User: The target is a stress-response A/B barrel domain-containing protein from Polyangiaceae.

Target sequence: MYIARWHFTAREGQTNACITHLRKWAIDVGDRIGWKPSAIRFIQGAIGEGEGRIELEVQLDSLSDLEGAWSDMKGVPYHAQHQRELEGLLVPGSVHWTVHRIVDFSVEE

Starting nanobody sequence: QLQLVESGGGLVQAGGSMRLSCAASRNIALDVVGWHRQAPGKQRELVAKIFLRSTEYADSVKGRFTISRDNTKNTVYLQMNSLKVEDTAVYYCAAGELGFQPSYWGQGTQVTVSS

This is the structural model for those sequences.
Amino acid sequence: MYIARWHFTAREGQTNACITHLRKWAIDVGDRIGWKPSAIRFIQGAIGEGEGRIELEVQLDSLSDLEGAWSDMKGVPYHAQHQRELEGLLVPGSVHWTVHRIVDFSVEE
Amino acid sequence: QLQLVESGGGLVQAGGSMRLSCAASRNIALDVVGWHRQAPGKQRELVAKIFLRSTEYADSVKGRFTISRDNTKNTVYLQMNSLKVEDTAVYYCAAGELGFQPSYWGQGTQVTVSS
Repeated sequence: MYIARWHFTAREGQTNACITHLRKWAIDVGDRIGWKPSAIRFIQGAIGEGEGRIELEVQLDSLSDLEGAWSDMKGVPYHAQHQRELEGLLVPGSVHWTVHRIVDFSVEE
Repeated sequence: QLQLVESGGGLVQAGGSMRLSCAASRNIALDVVGWHRQAPGKQRELVAKIFLRSTEYADSVKGRFTISRDNTKNTVYLQMNSLKVEDTAVYYCAAGELGFQPSYWGQGTQVTVSS
């Protein structure tokens, strides 16, 4: 199983605006691709990372779940203005995805 | 920052084949990468895009064009077969994050299909 994270770094003074925009994205896009609020998490830096560091986190059973999300997005209109507004709130080039494997620390025989 | 460099364009006769390459300046394994084209006097249009193992094609190129990638070389390819004069255009490589429209564009490579 995997954790996928979509990383955002807000410009100075723009953290709350960025969070507000990401909530709207979750409703308008995330819900349509099966990433309902119950299936995803937005997390913000508190200690060790600054409060401008925001991540969307989703657990995946397999990497093909990302392909499923991409396929489902084909039926959801992209709003160029919506994306442009979000990108205006972010440090340029800071948006990226990472995927980590969940390590099971249970001892197997 | 991501830089994209297209290569492989040129002149080809109708019915011929050509392969375009798009070399990326960093790992693109989790990017949505695609080819767009713009013929003279027309709007830029999507040709093909790829994410992980999944692909999408414009109807006008289905069955003739194949998009593929080699993540060890950070390179995406467009194999174009059974070329037609109407495929003549500047072909652009574009990349973006999942959930976003493409944010990075190459400079383009000319493909000219002669009858």

All binding effects here are estimated from modeled structures, and none has been tested experimentally.

With each chain numbered sequentially, what does the nanobody replacement Glu97Gln do?

Advisor: It is predicted to improve binding, and this mutant becomes the baseline. Glu97, in CDR3, rests against target Val95 and His96. Glutamine keeps both contacts and adds a hydrogen bond to the backbone of target Trp97. Its amide can donate a hydrogen bond where a charged carboxylate cannot, which probably suits this stretch of backbone.

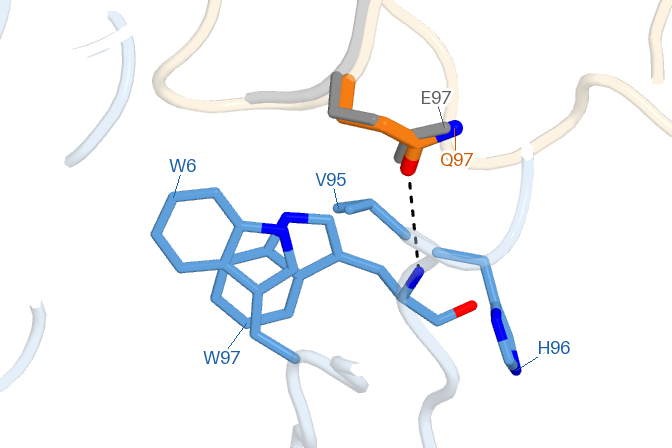
Glu97Gln, with the old side chain in gray, the new one in orange, and target Trp6, Val95, His96 and Trp97 in blue. Each close-up shows one of several predicted models, with close polar atoms joined by dashes; the text goes by what most predictions agree on, which may be fewer bonds.

User: What about Val32Ile in CDR1?

Advisor: Computed binding goes up, so Ile32 joins Gln97 in the baseline. Both valine and isoleucine touch Trp70 on a target helix. No new partner appears, but the extra carbon may fill the space beside the indole ring more snugly.

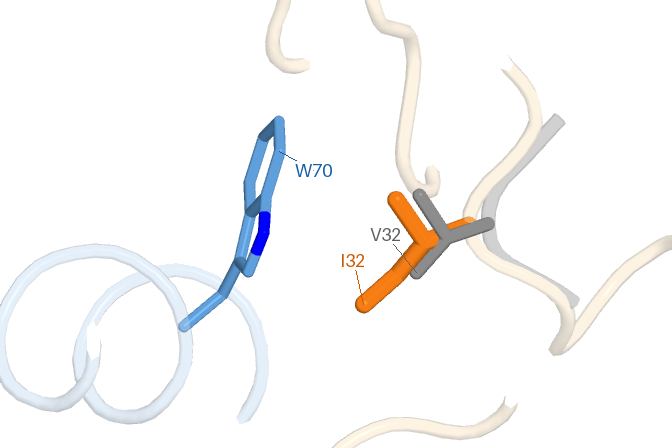
Val32Ile beside target Trp70.

User: How does Gln97Glu fare with Ile32 in place?

Advisor: It ranks worse, and Gln97 stays. In this baseline, glutamine touches target Val95 and Trp97 and hydrogen-bonds to the Trp97 backbone. Glutamate retains only the Val95 contact, again suggesting that a neutral hydrogen-bond donor fits here.

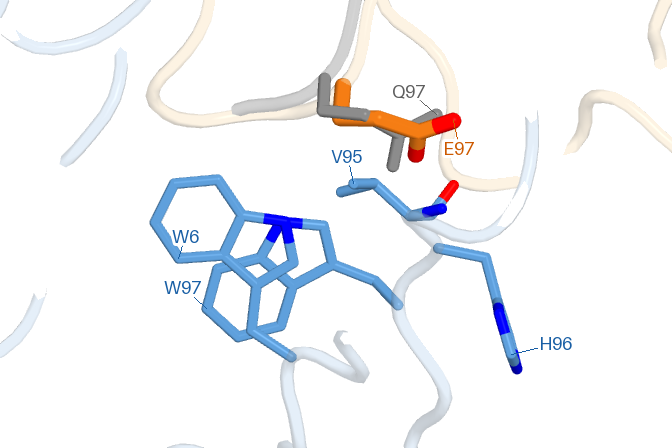
Gln97Glu near target Val95, His96 and Trp97.

User: What happens with Phe100Ser in CDR3?

Advisor: This mutant is a far poorer predicted binder and is dropped. Phe100 nestles among target Trp6, Tyr78, Gln83 and Leu86. With serine, the nanobody has no reliable placement on the target. A small polar side chain presumably cannot replace the ring's broad nonpolar surface.

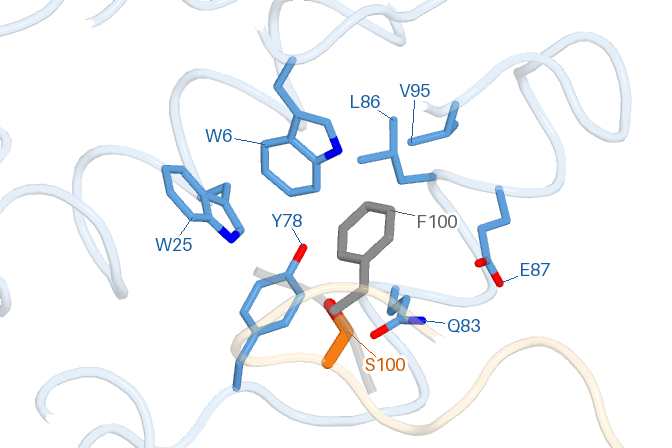
Phe100Ser laid onto the baseline pose, near target Trp6, Tyr78, Gln83 and Leu86.

User: And Leu98Phe, in the same loop?

Advisor: Computed binding goes down sharply, so Leu98 remains. Leucine lies against target Trp70, Met73 and Trp97, with a backbone hydrogen bond to Trp97. Phenylalanine keeps all of these and also reaches target Trp35 and Ala69, while binder Phe100 loses touch with target Tyr78. The larger ring may shift the loop, though the contacts alone hardly explain so large a fall.

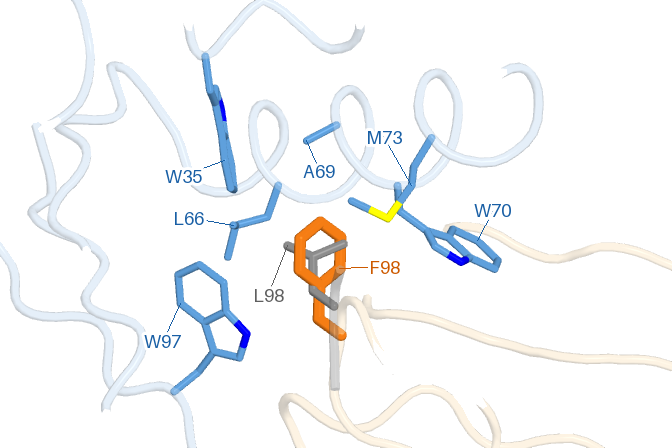
Leu98Phe among target Trp35, Ala69, Trp70, Met73 and Trp97.

User: What does the pair Leu98Phe/Phe100Glu give?

Advisor: It ranks far worse and is not kept. The baseline sets Leu98 against target Trp70, Met73 and Trp97, and Phe100 against the patch around target Trp6 and Leu86. The mutant yields no trustworthy complex. A charge in that largely nonpolar patch could be costly, but Leu98Phe already does badly alone, so the glutamate's share is unclear.

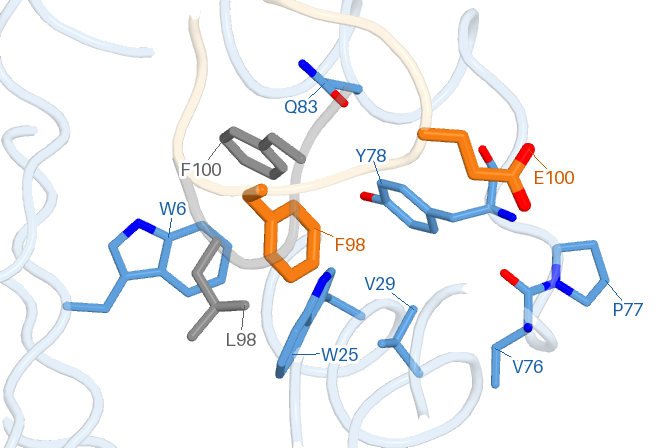
Leu98Phe/Phe100Glu superimposed on the baseline pose, near target Trp6, Trp25, Tyr78 and Gln83.

User: How about Leu98Pro?

Advisor: Proline is predicted to impair binding severely, and the baseline is unchanged. No dependable binding arrangement emerges. Proline lacks leucine's reach toward target Trp70 and Met73, restricts the backbone and has no amide hydrogen, so it might disturb both the packing and the backbone hydrogen bond to target Trp97.

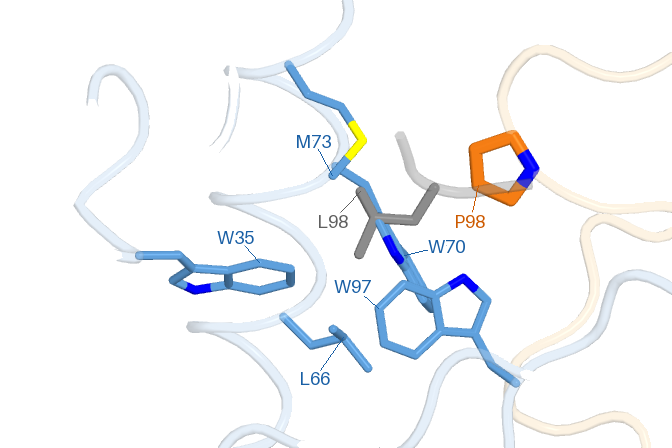
Leu98Pro with target Trp70, Met73 and Trp97.

User: Back in CDR1, what is the effect of Ile32Leu?

Advisor: The mutant ranks far worse, so Ile32 is retained. Isoleucine leans on target Trp70, whereas with leucine the nanobody's position becomes uncertain. The two residues are equal in size, which points to shape. Valine and isoleucine both branch at the beta carbon, and this site may need that geometry.

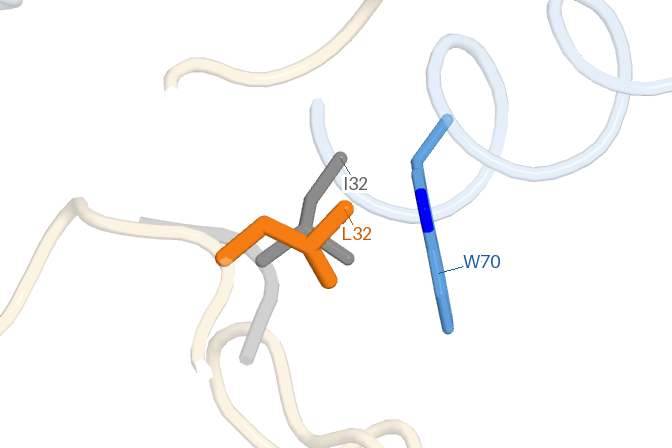
Ile32Leu next to target Trp70.

User: What does Phe100Tyr do?

Advisor: It makes a much poorer predicted binder and is set aside. Phenylalanine's contacts with target Trp6, Tyr78, Gln83 and Leu86 give way to a model too uncertain to read. Tyrosine adds only a hydroxyl, which may lack room or a hydrogen-bond partner. Together with the serine result, this suggests a preference for a wholly nonpolar ring.

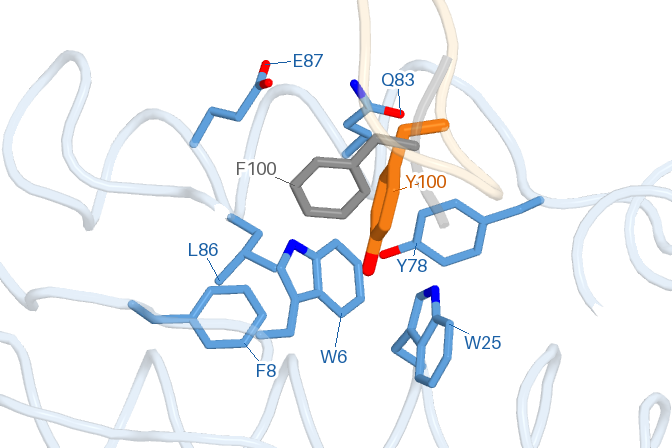
Phe100Tyr overlaid on the baseline pose, near target Trp6, Phe8, Tyr78, Gln83 and Leu86.

User: And Ser54His in CDR2?

Advisor: Computed binding goes down steeply, and the baseline keeps serine. Ser54 touches target Glu67 and Trp70, and hydrogen-bonds to Glu67 through both its backbone and its side chain. The histidine mutant cannot be placed with confidence. Its rigid ring may fit poorly against this helix, but there are no new contacts to confirm that.

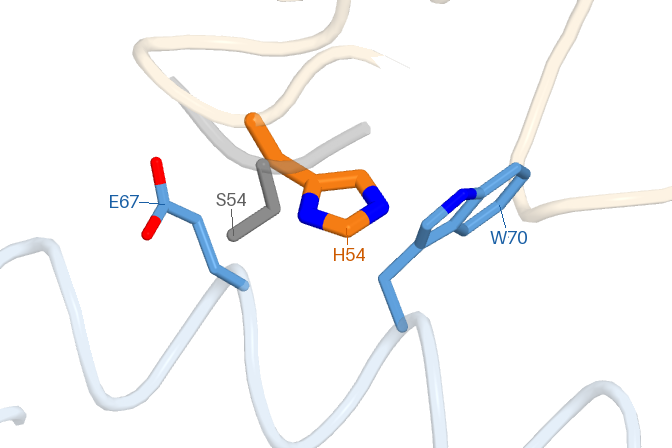
Ser54His beside target Glu67 and Trp70.

User: What comes of Ser103Pro in CDR3?

Advisor: It is predicted to impair binding greatly, so Ser103 stays. Serine hydrogen-bonds to Gln83 and Glu87 on a target helix, and the proline mutant has no well-defined docking. Proline removes the hydroxyl and stiffens the loop, either of which could be responsible.

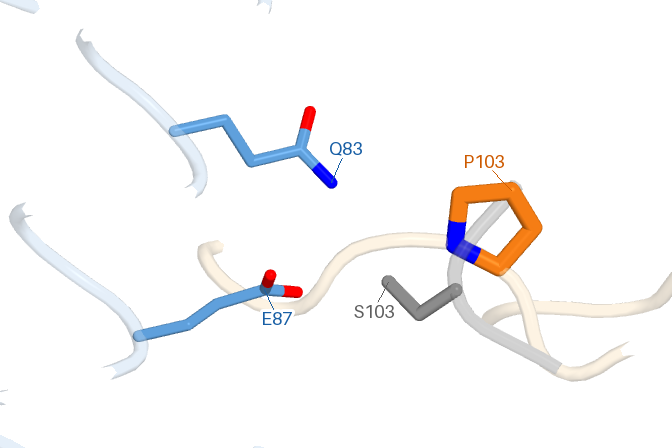
Ser103Pro laid onto the baseline pose, with target Gln83 and Glu87.

User: How does Ser54Arg/Pro102Glu compare?

Advisor: This mutant is a better predicted binder, and both replacements enter the baseline. Arg54 still lies against target Glu67 and Trp70, though without serine's hydrogen bonds. Position 102, in CDR3, has no persistent target contact before or after. Elsewhere, binder Gln97 stops touching target Trp97, and binder Gly99 loses a backbone hydrogen bond to target Trp25.

These contacts do not explain the gain. Arginine's positive charge may complement target Glu67, or removing proline may let CDR3 settle differently, but neither replacement can take the credit alone.

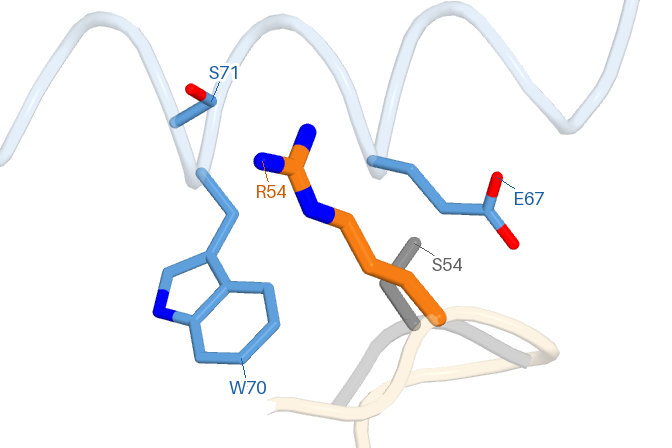
The Ser54Arg replacement near target Glu67, Trp70 and Ser71.

User: What about Leu30Val in CDR1?

Advisor: It ranks worse and is not carried forward. Leu30 spans Trp97, Thr98 and Val99 along a target strand, while valine reaches only Trp97. The shorter side chain seems to leave useful surface uncovered.

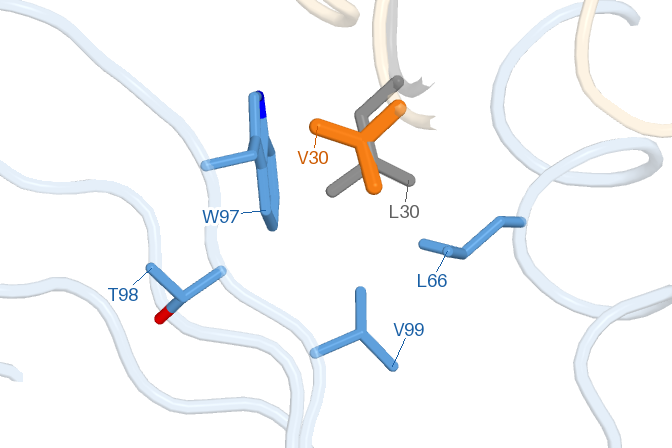
Leu30Val with target Leu66, Trp97, Thr98 and Val99.

User: What is the result of Ile32Arg?

Advisor: Computed binding goes far down, leaving the baseline as it is. Isoleucine offers target Trp70 a compact hydrophobic surface, and with arginine no convincing complex forms in the model. A long, charged side chain probably fits badly at a site where even leucine is poorly tolerated.

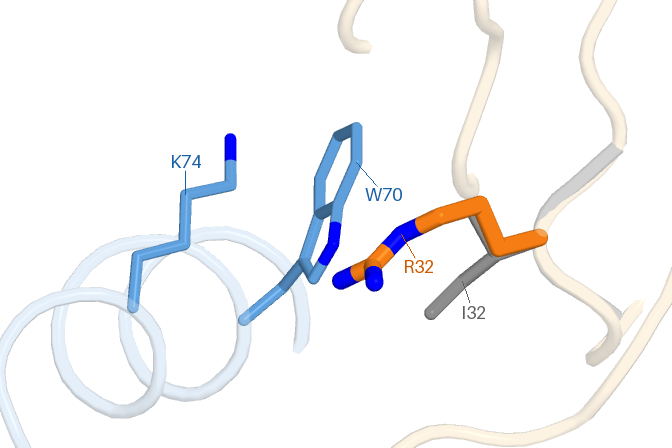
Ile32Arg superimposed on the baseline pose, near target Trp70 and Lys74.

User: And Gly99Phe in CDR3?

Advisor: It is a poorer predicted binder, so glycine remains. Gly99 only grazes target Trp6, Trp25 and Met73. Phenylalanine presses against all three, plus target Ile33 and Trp35. Binder Phe51 and Gln97 also gain contact with target Trp97, and binder Phe100 with target Phe8.

However, hydrogen bonds disappear between binder Gln97 and target Trp6, the binder's Leu98 backbone and target Trp97, and binder Ser103 and target Gln83. The added bulk may push the loop out of its hydrogen-bonding position, costing more than the new packing repays.

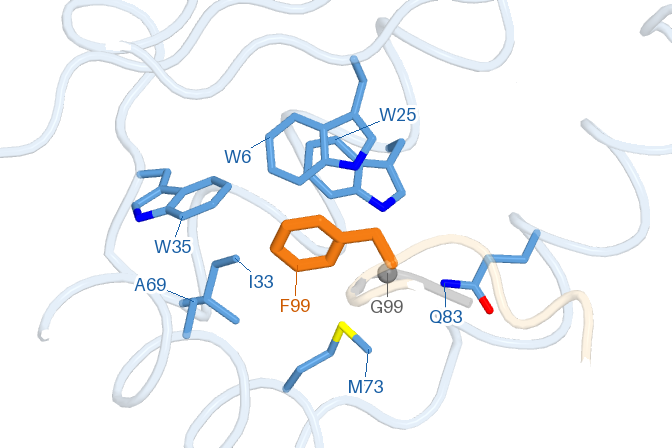
Gly99Phe among target Trp6, Trp25, Ile33, Trp35 and Met73.

User: What happens with Arg54His?

Advisor: It is predicted to impair binding, and Arg54 stays. Histidine keeps the contacts with target Glu67 and Trp70 and adds a backbone hydrogen bond to Glu67, so the contacts do not account for the decline. Being mostly neutral and less flexible, it may complement Glu67 less well than arginine. This mutant differs from the earlier Ser54His mutant only by Pro102Glu, yet has a defined pose, hinting that Glu102 helps indirectly.

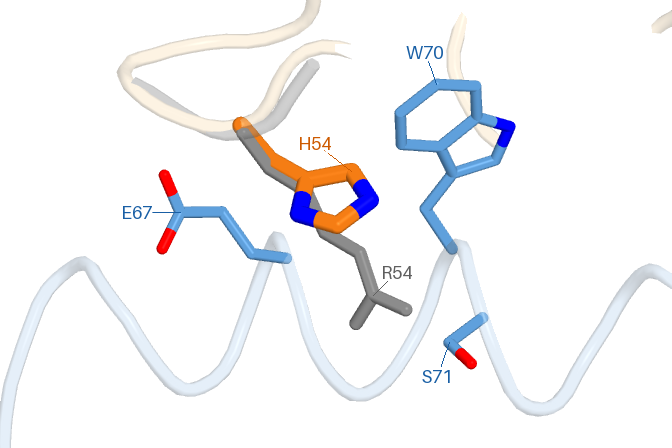
Arg54His beside target Glu67, Trp70 and Ser71.

User: Which design is best overall?

Advisor: The one carrying Val32Ile/Ser54Arg/Glu97Gln/Pro102Glu. It ranks far better than the starting nanobody, with moderate confidence in its predicted interface.

Final sequence: QLQLVESGGGLVQAGGSMRLSCAASRNIALDIVGWHRQAPGKQRELVAKIFLRRTEYADSVKGRFTISRDNTKNTVYLQMNSLKVEDTAVYYCAAGQLGFQESYWGQGTQVTVSS

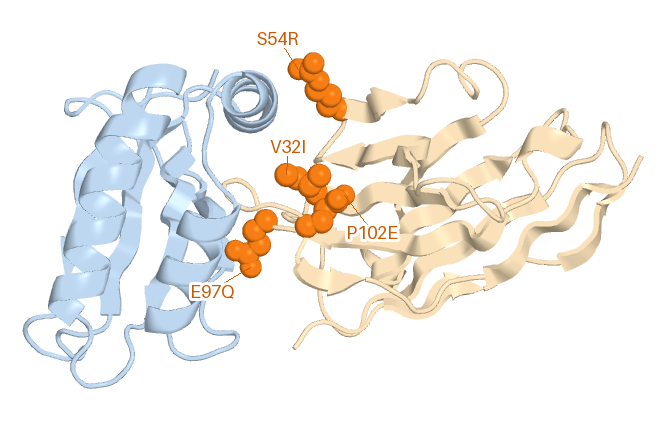
The whole final complex, with the target in pale blue, the binder in pale orange and the side chains that differ from the start as orange spheres.

User: What does this target want from a binder?

Advisor: The predictions favor closely fitted hydrophobic side chains. In CDR3, that means leucine at 98 against target Trp70, Met73 and Trp97, and phenylalanine at 100 against target Trp6, Gln83 and Leu86. In CDR1, they favor beta-branched isoleucine at 32 beside target Trp70, and leucine at 30 to reach along the target strand.

Around these, the preferred residues are polar: glutamine at 97, which in the final model hydrogen-bonds to target Trp6 and the Val95 backbone, serine at 103 for target Gln83, and arginine at 54 near target Glu67, accompanied by glutamate at 102. Binder Phe51 and Leu52 also cover target Leu66 and Glu67, and binder Glu56 forms a salt bridge with target Lys74, though no mutant tests their importance.

The predictions disfavor proline at 98 or 103, phenylalanine at 98 or 99, a hydroxyl-bearing residue at 100, glutamate at 97, histidine at 54, valine at 30, and leucine or arginine at 32. On this surface, they favor matching shape and preserving CDR3's hydrogen bonds over simply touching more residues.